# Fitting a nanobody to a Pirellulaceae zinc-responsive transcriptional regulator

This site on a zinc-responsive transcriptional regulator from Pirellulaceae poses a mixed chemical problem. Aromatic and aliphatic side chains on its helices lie beside charged residues and the exposed backbone of a short loop. A binder has to cover the greasy surface while giving partners to any polar groups it takes out of water.

Target sequence: MSVDERQAKPRFIDMLRVGEAADFLGVCKETLRNWDRSGKLVPKRNPVTGYRYYKQEDLERFFKKVVEERGDA

Starting nanobody: QVQLQESGGGLVQPGGSLRLSCTASESISYLPAMGWYRQISGKERELVARIANVDPDPDYSDSVKGRFTITRDNTKNTVYLQMNSLKRGDTAVYYCNAQSLSRSIYRKIWGQGTQVTVSS

All structures and outcomes here are computed rather than measured, with effects on binding read from how the modelled interfaces score. Numbering runs sequentially along each chain and follows no antibody scheme. Residues belong to the nanobody unless marked as the target's.

In the starting model, CDR1 touches target F63, CDR2 reaches from target D23 across the hydrophobic patch to target R70, and CDR3 meets target D23, F24, Q56 and E60. In each round, a script mutates the reference, meaning the best design so far.

## Round 1: Y30->S, D55->S, R103->D

This variant scores about level with the reference and is not kept. In the reference, Y30 (CDR1) grazes target F63 and A73, D55 (CDR2) rests on target V27 and W35, and R103 (CDR3) has no steady partner. The variant cannot be placed reliably, so its apparent tolerance is uncertain.

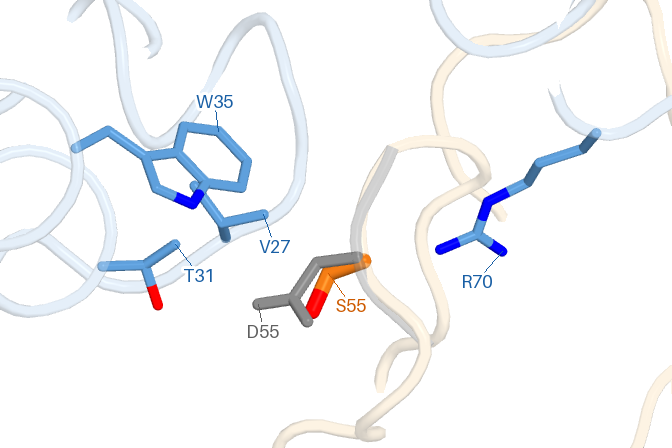
D55->S, with the old side chain in gray, the new one in orange, and target V27, T31, W35 and R70 in blue. Each close-up shows one of several predicted models, with close polar atoms joined by dashes; some don't hold up in repeat predictions, and the text doesn't count them.

## Round 2: Y30->I, V54->S, S104->L

The result is a predicted loss. V54 in CDR2 nestles among target L25, W35, F62, F63 and V66, while S104 in CDR3 hydrogen-bonds to target E60 and, through its backbone, target Q56. The new pose is uncertain, but serine would cover the hydrophobic cluster poorly, and leucine has no hydroxyl to offer the acid.

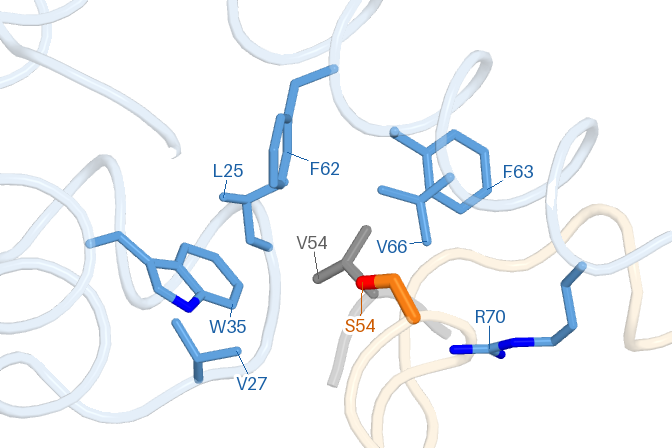
V54->S laid onto the reference pose, among target L25, W35, F62, F63 and V66.

## Round 3: Y30->S, L31->F, P32->F

This CDR1 variant is inferior by the score. All three original residues reach target F63, P32 closely and the others lightly. Two adjacent phenylalanines may crowd that surface or reshape the loop, though no dependable model shows where they go.

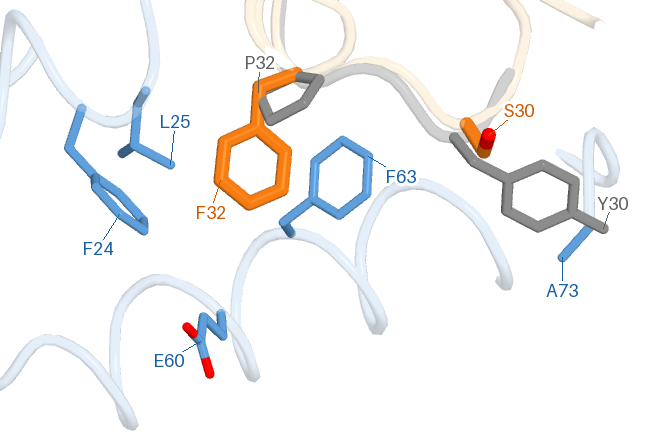
P32->F and Y30->S, with target F24, L25, E60, F63 and A73.

## Round 4: L31->V, D55->Y, I105->F

The combination scores below the reference. Of the three original residues, D55 is the most engaged, lying against target V27 and W35. L31 only brushes target F63, and I105 in CDR3 has no consistent contact. Tyrosine might be too bulky at 55, but the unresolved pose leaves the cause open.

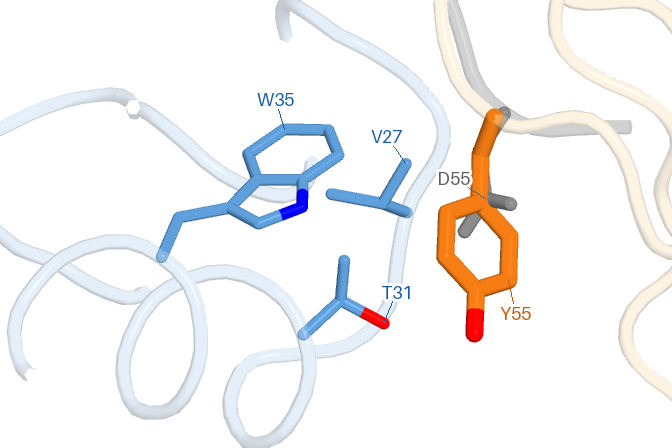
D55->Y beside target V27, T31 and W35.

## Round 5: A33->S, R50->Y, S104->Q

These mutations bring a predicted loss. R50 in CDR2 forms a salt bridge with target D23 and hydrogen-bonds to the backbone of target G26 and V27. Tyrosine lacks arginine's charge and multiple donors. The new contacts are unclear, and changing S104, or A33 in CDR1 near target L25 and G26, may also cost something.

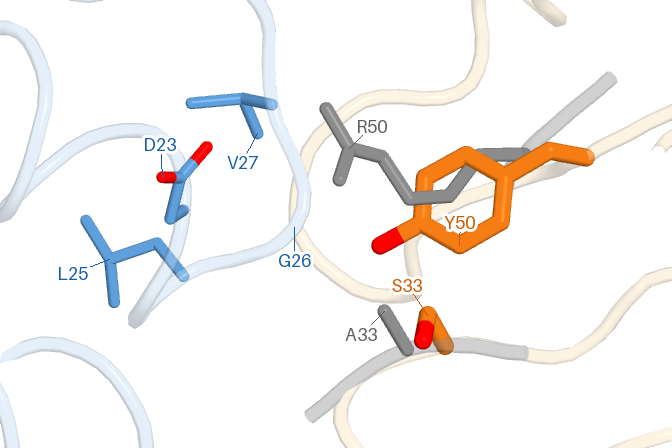
R50->Y and A33->S, with target D23, L25, G26 and V27.

## Round 6: R50->I, D59->S, I105->L

By the score, the variant is inferior. D59 in CDR2 only skims target C28 and I105 has no regular partner, so suspicion falls on position 50, where isoleucine cannot pair with target D23. This is a chemical inference, since the variant has no trustworthy pose.

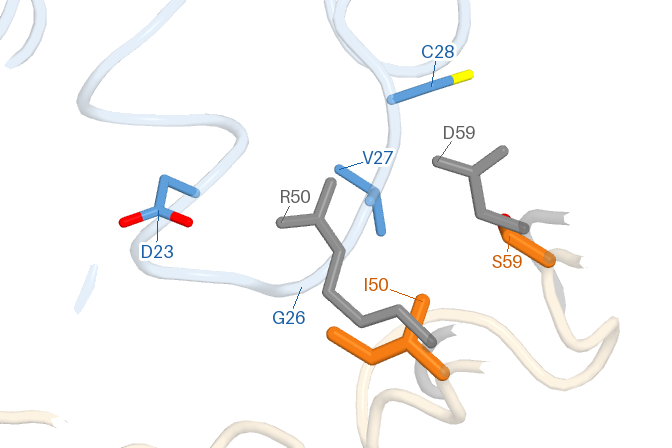
R50->I and D59->S near target D23, G26, V27 and C28.

## Round 7: Y30->I, N53->Q, K108->H

This set scores below the reference. N53 in CDR2 lies against target F63 and hydrogen-bonds to target R70, while K108 in CDR3 forms a salt bridge with target D23. The model does not settle the new arrangement. Glutamine's extra length could misplace the amide, and a mostly neutral histidine would be a poor substitute for lysine's charge.

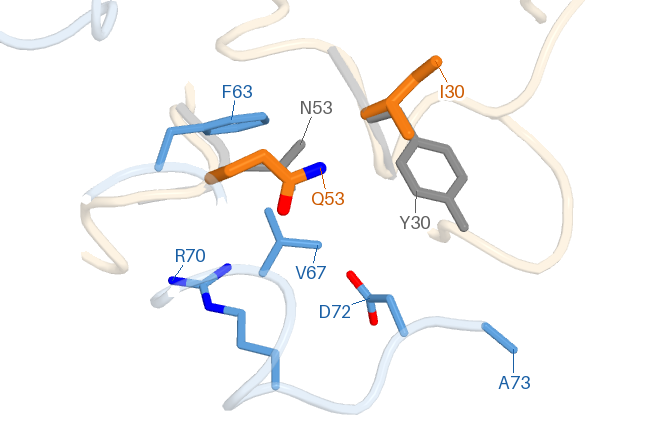
N53->Q and Y30->I, with target F63, V67, R70, D72 and A73.

## Round 8: R50->I, D59->W, Q99->L

A predicted loss follows. Q99 in CDR3 hydrogen-bonds to the backbone of target D23 and F24, close to the loop that R50 holds. Aliphatic side chains at 50 and 99 can make none of these bonds, and tryptophan adds bulk near target C28. Either change could matter, but the variant's placement is doubtful.

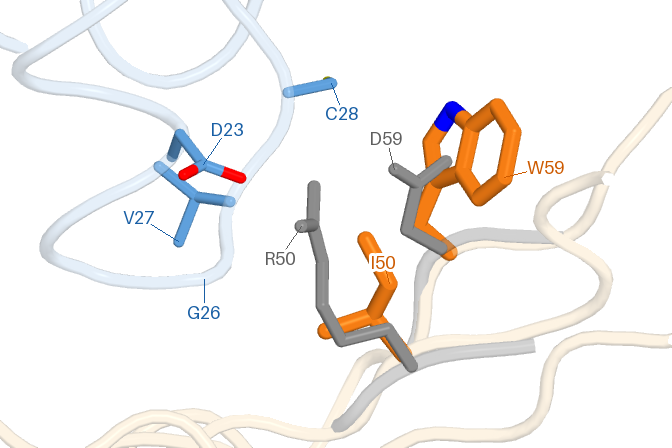
R50->I and D59->W laid onto the reference pose, with target D23, G26, V27 and C28.

## Round 9: D55->S, S102->K, R103->Y

The score is essentially unchanged, and the reference stays. S55 only grazes target V27 and R70, where aspartate sits against target V27 and W35. CDR3 positions 102 and 103 have no steady contact before or after. The packing of D55 therefore seems dispensable in this background.

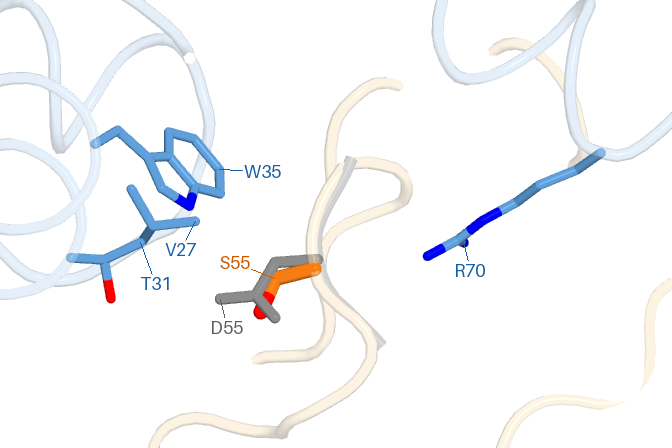
D55->S with target V27, T31, W35 and R70.

## Round 10: D59->Y, L101->I, Y106->F

The variant roughly ties with the reference and is not adopted. In CDR3, I101 covers target F24 and E60 as leucine does. F106 stays on target F24 but gives up tyrosine's hydrogen bonds to target D23, and Y59 finds no partner. R50 and Q99 also lose bonds to the backbone of target V27 and F24, respectively. The contacts do not explain why the score holds.

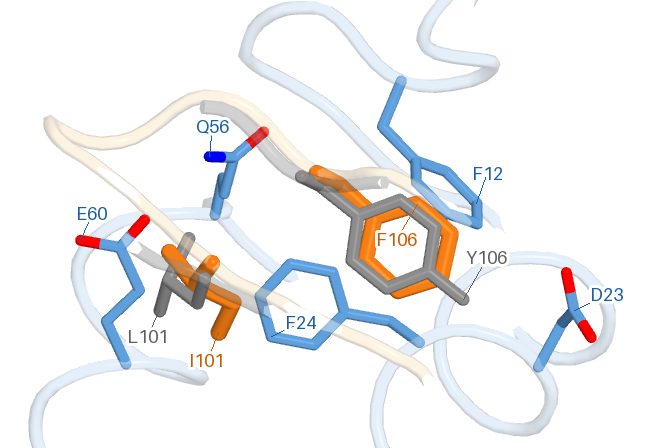
Y106->F and L101->I, with target F12, D23, F24, Q56 and E60.

## Round 11: R50->S, L101->G

The pair is inferior by the score. Serine is uncharged and probably too short to reproduce R50's contacts with target D23, G26 and V27, and glycine leaves no side chain to cover target F24 and E60. Both patches plausibly suffer, although no reliable pose confirms it.

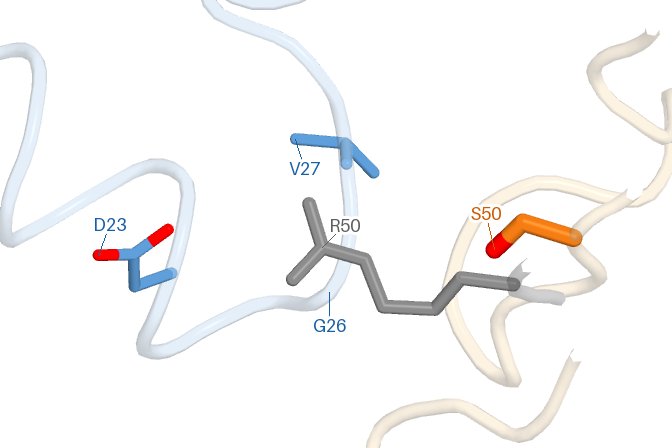
R50->S beside target D23, G26 and V27.

## Round 12: Y30->D, P56->K, K108->R

Together these give a predicted loss. Y30 touches the target only lightly, P56 in CDR2 has no stable contact, and arginine keeps the charge that K108 presents to target D23. The old contacts offer no clear explanation, and the new ones are undetermined.

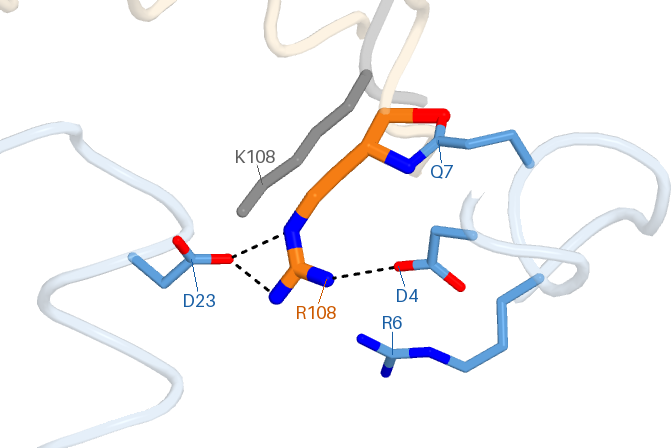
K108->R with target D4, R6, Q7 and D23.

## Round 13: D59->N, Q99->M, Y106->H

This variant scores above the reference and replaces it. The mutated residues themselves lose contact: M99 merely brushes target D23, without glutamine's hydrogen bonds, H106 drops tyrosine's hold on target D23 and F24, and N59 has no steady partner.

The pose shifts, however. Y30 now sits against target F63, P32 reaches target L25, and D55 hydrogen-bonds to target T31, while R50 lets go of target G26 and V27. The predicted gain may come from this reseating, and no single mutation can be credited.

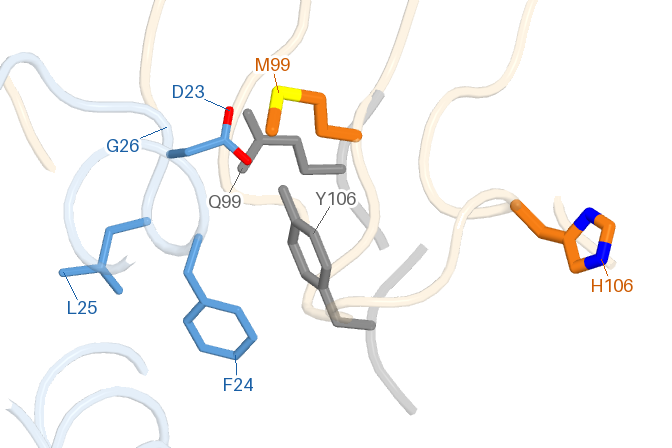
Q99->M and Y106->H, with target D23, F24, L25 and G26.

## Round 14: S29->G, D55->L, L101->I

The outcome is a large predicted loss. In the new reference, S29 (CDR1) skims target F63, V67 and D72, D55 bonds to target T31, and L101 covers target F24, E60 and F63. Leucine at 55 cannot make that bond, and glycine may loosen CDR1. L101->I seems a less likely cause given round 10, but the variant cannot be placed with confidence.

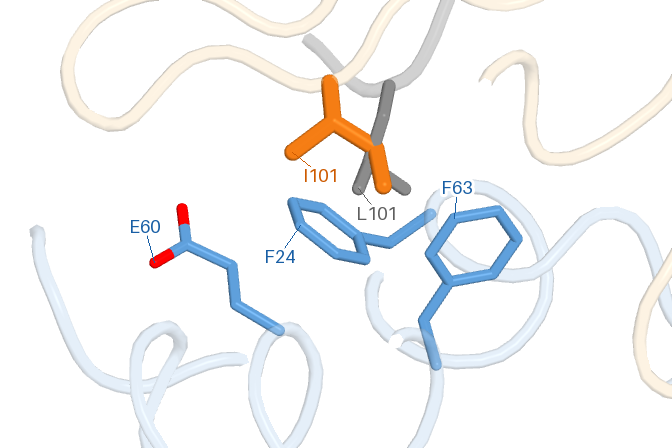
L101->I with target F24, E60 and F63.

## Round 15: P32->R, L101->M

This pair scores far below the reference. P32 rests on target L25 and F63, and L101 shares that phenylalanine while also covering target F24 and E60. Arginine would bring a charge onto hydrophobic surface, and flexible methionine may fit less snugly. Without a credible pose, both remain conjectures.

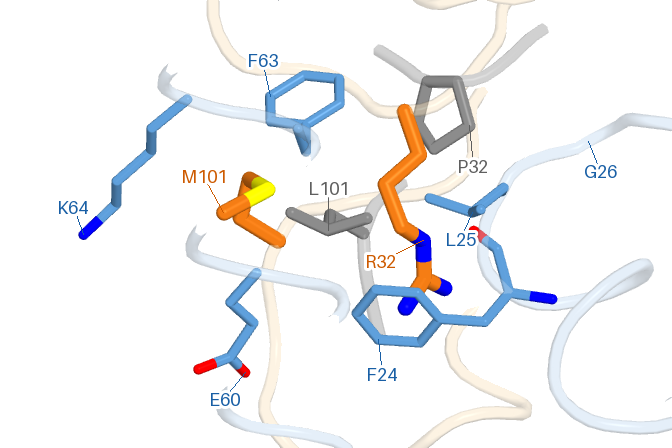
L101->M and P32->R, with target F24, L25, E60 and F63.

## Round 16: P32->L, L101->I

The variant is superior by the score, and both mutations carry forward. L32 keeps proline's contact with target F63, though not with target L25, and I101 retains target F24, E60 and F63. R50 regains its packing and backbone hydrogen bond at target G26, and V54 picks up target F62.

In exchange, Y30 no longer sits against target F63, R103 leaves target L16, and N74 loses a hydrogen bond to target D72. The reshaped aliphatic pair may let CDR2 settle more closely, but the two contributions cannot be separated.

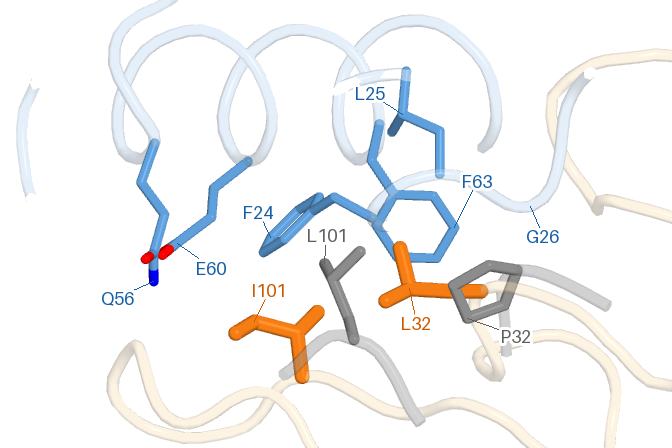
L101->I and P32->L, with target F24, L25, E60 and F63.

## Round 17: R50->S, N53->L

By the score, this variant is far inferior. In the reference, R50 holds the backbone of target G26, and N53 lies on target F63 while hydrogen-bonding to target R70. Serine lacks the reach of the first and leucine the amide of the second. The pose is unresolved, but CDR2 probably loses polar anchors on both sides of V54.

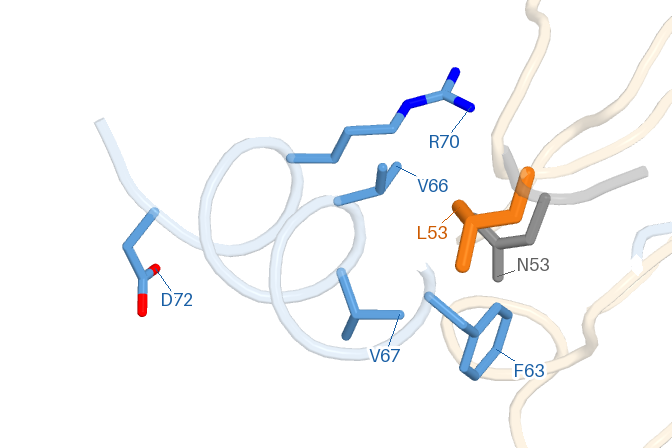
N53->L with target F63, V66, V67, R70 and D72.

## Round 18: Y30->R, M99->Q, S102->R

These mutations yield a predicted gain, and the variant becomes the reference. The restored Q99 trades methionine's packing against target F24 and G26 for hydrogen bonds to the backbone of target D23 and F24. R30 only grazes target F63, whereas tyrosine rests on target V67, and position 102 still has no steady partner.

R50 gains a salt bridge with target D23, although framework R72 comes close to the like-charged target R70. The stronger polar network around target D23 is a plausible cause, but glutamine's effect is not isolated from that of the new arginines.

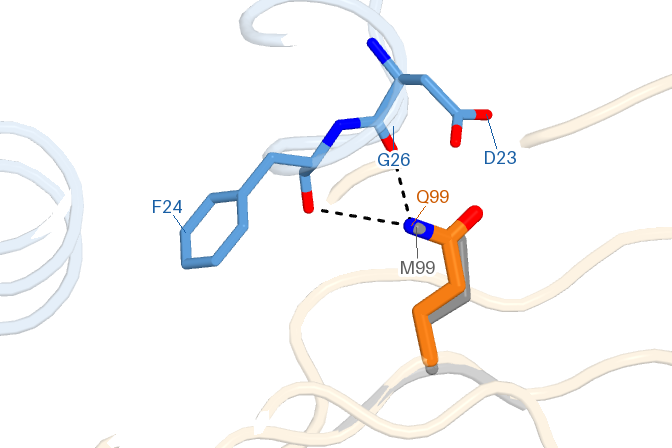
M99->Q beside target D23, F24 and G26.

## Round 19: R50->L, D55->T

A large predicted loss results. R50 pairs with target D23 and lies over target G26, while D55 contacts target V27 and W35 and bonds to target T31. Leucine cannot form the salt bridge, and branched threonine may not match aspartate's geometry. The new pose is too uncertain to divide the blame.

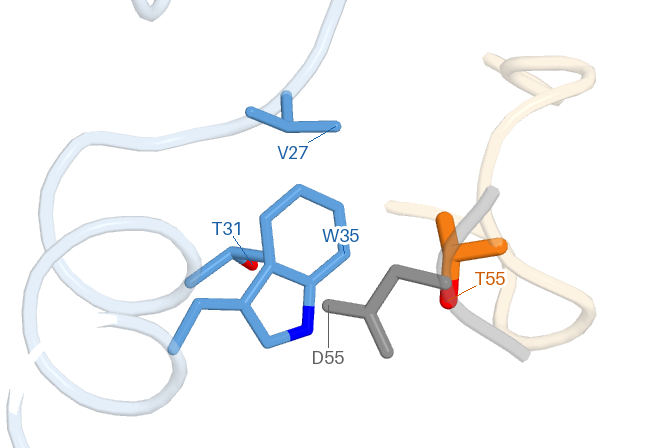
D55->T with target V27, T31 and W35.

## The resulting design

The best design is the one from round 18. It differs from the start by Y30->R, P32->L, D59->N, L101->I, S102->R and Y106->H, with position 99 back at glutamine. It scores far above the starting nanobody, and its interface is predicted with moderate confidence.

Final sequence: QVQLQESGGGLVQPGGSLRLSCTASESISRLLAMGWYRQISGKERELVARIANVDPDPNYSDSVKGRFTITRDNTKNTVYLQMNSLKRGDTAVYYCNAQSIRRSIHRKIWGQGTQVTVSS

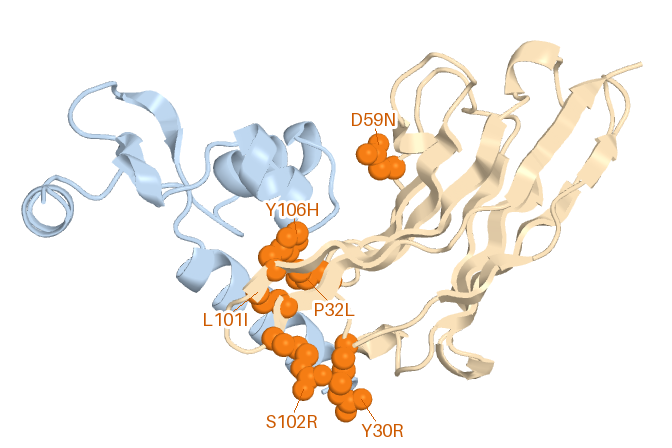
The whole final complex, with the target in pale blue, the nanobody in pale orange, and side chains that differ from the start as orange spheres.

## What this target wants from a binder

The predictions favor aliphatic side chains over the target's aromatic patch. L32 and I101 share target F24 and F63, and V54 sits among target W35, F62, F63 and V66.

Around that core, they favor polar partners. R50 and K108 form salt bridges with target D23, Q99 bonds to the backbone of target D23 and F24, and H106 both lies against target F24 and bonds to its backbone. At the edges, N53 meets target R70 through its own backbone, D55 bonds to target T31, and S104 links to target Q56 and E60. Position 99 appears to depend on context, since predicted gains accompany both the removal and the return of glutamine. Positions 59, 102 and 103 make little contact and seem more permissive.

Because the mutations always come in groups, advice on any single position is an inference. The most consistent warning is against replacing R50, as every variant without it scores below its reference. The predictions also disfavor combinations that put phenylalanine or arginine at 32, shrink V54 to serine or position 101 to glycine, or replace N53, S104 or K108. At 55, serine appears tolerated in the starting background, but tyrosine, leucine and threonine all accompany predicted losses, so aspartate remains the favored choice.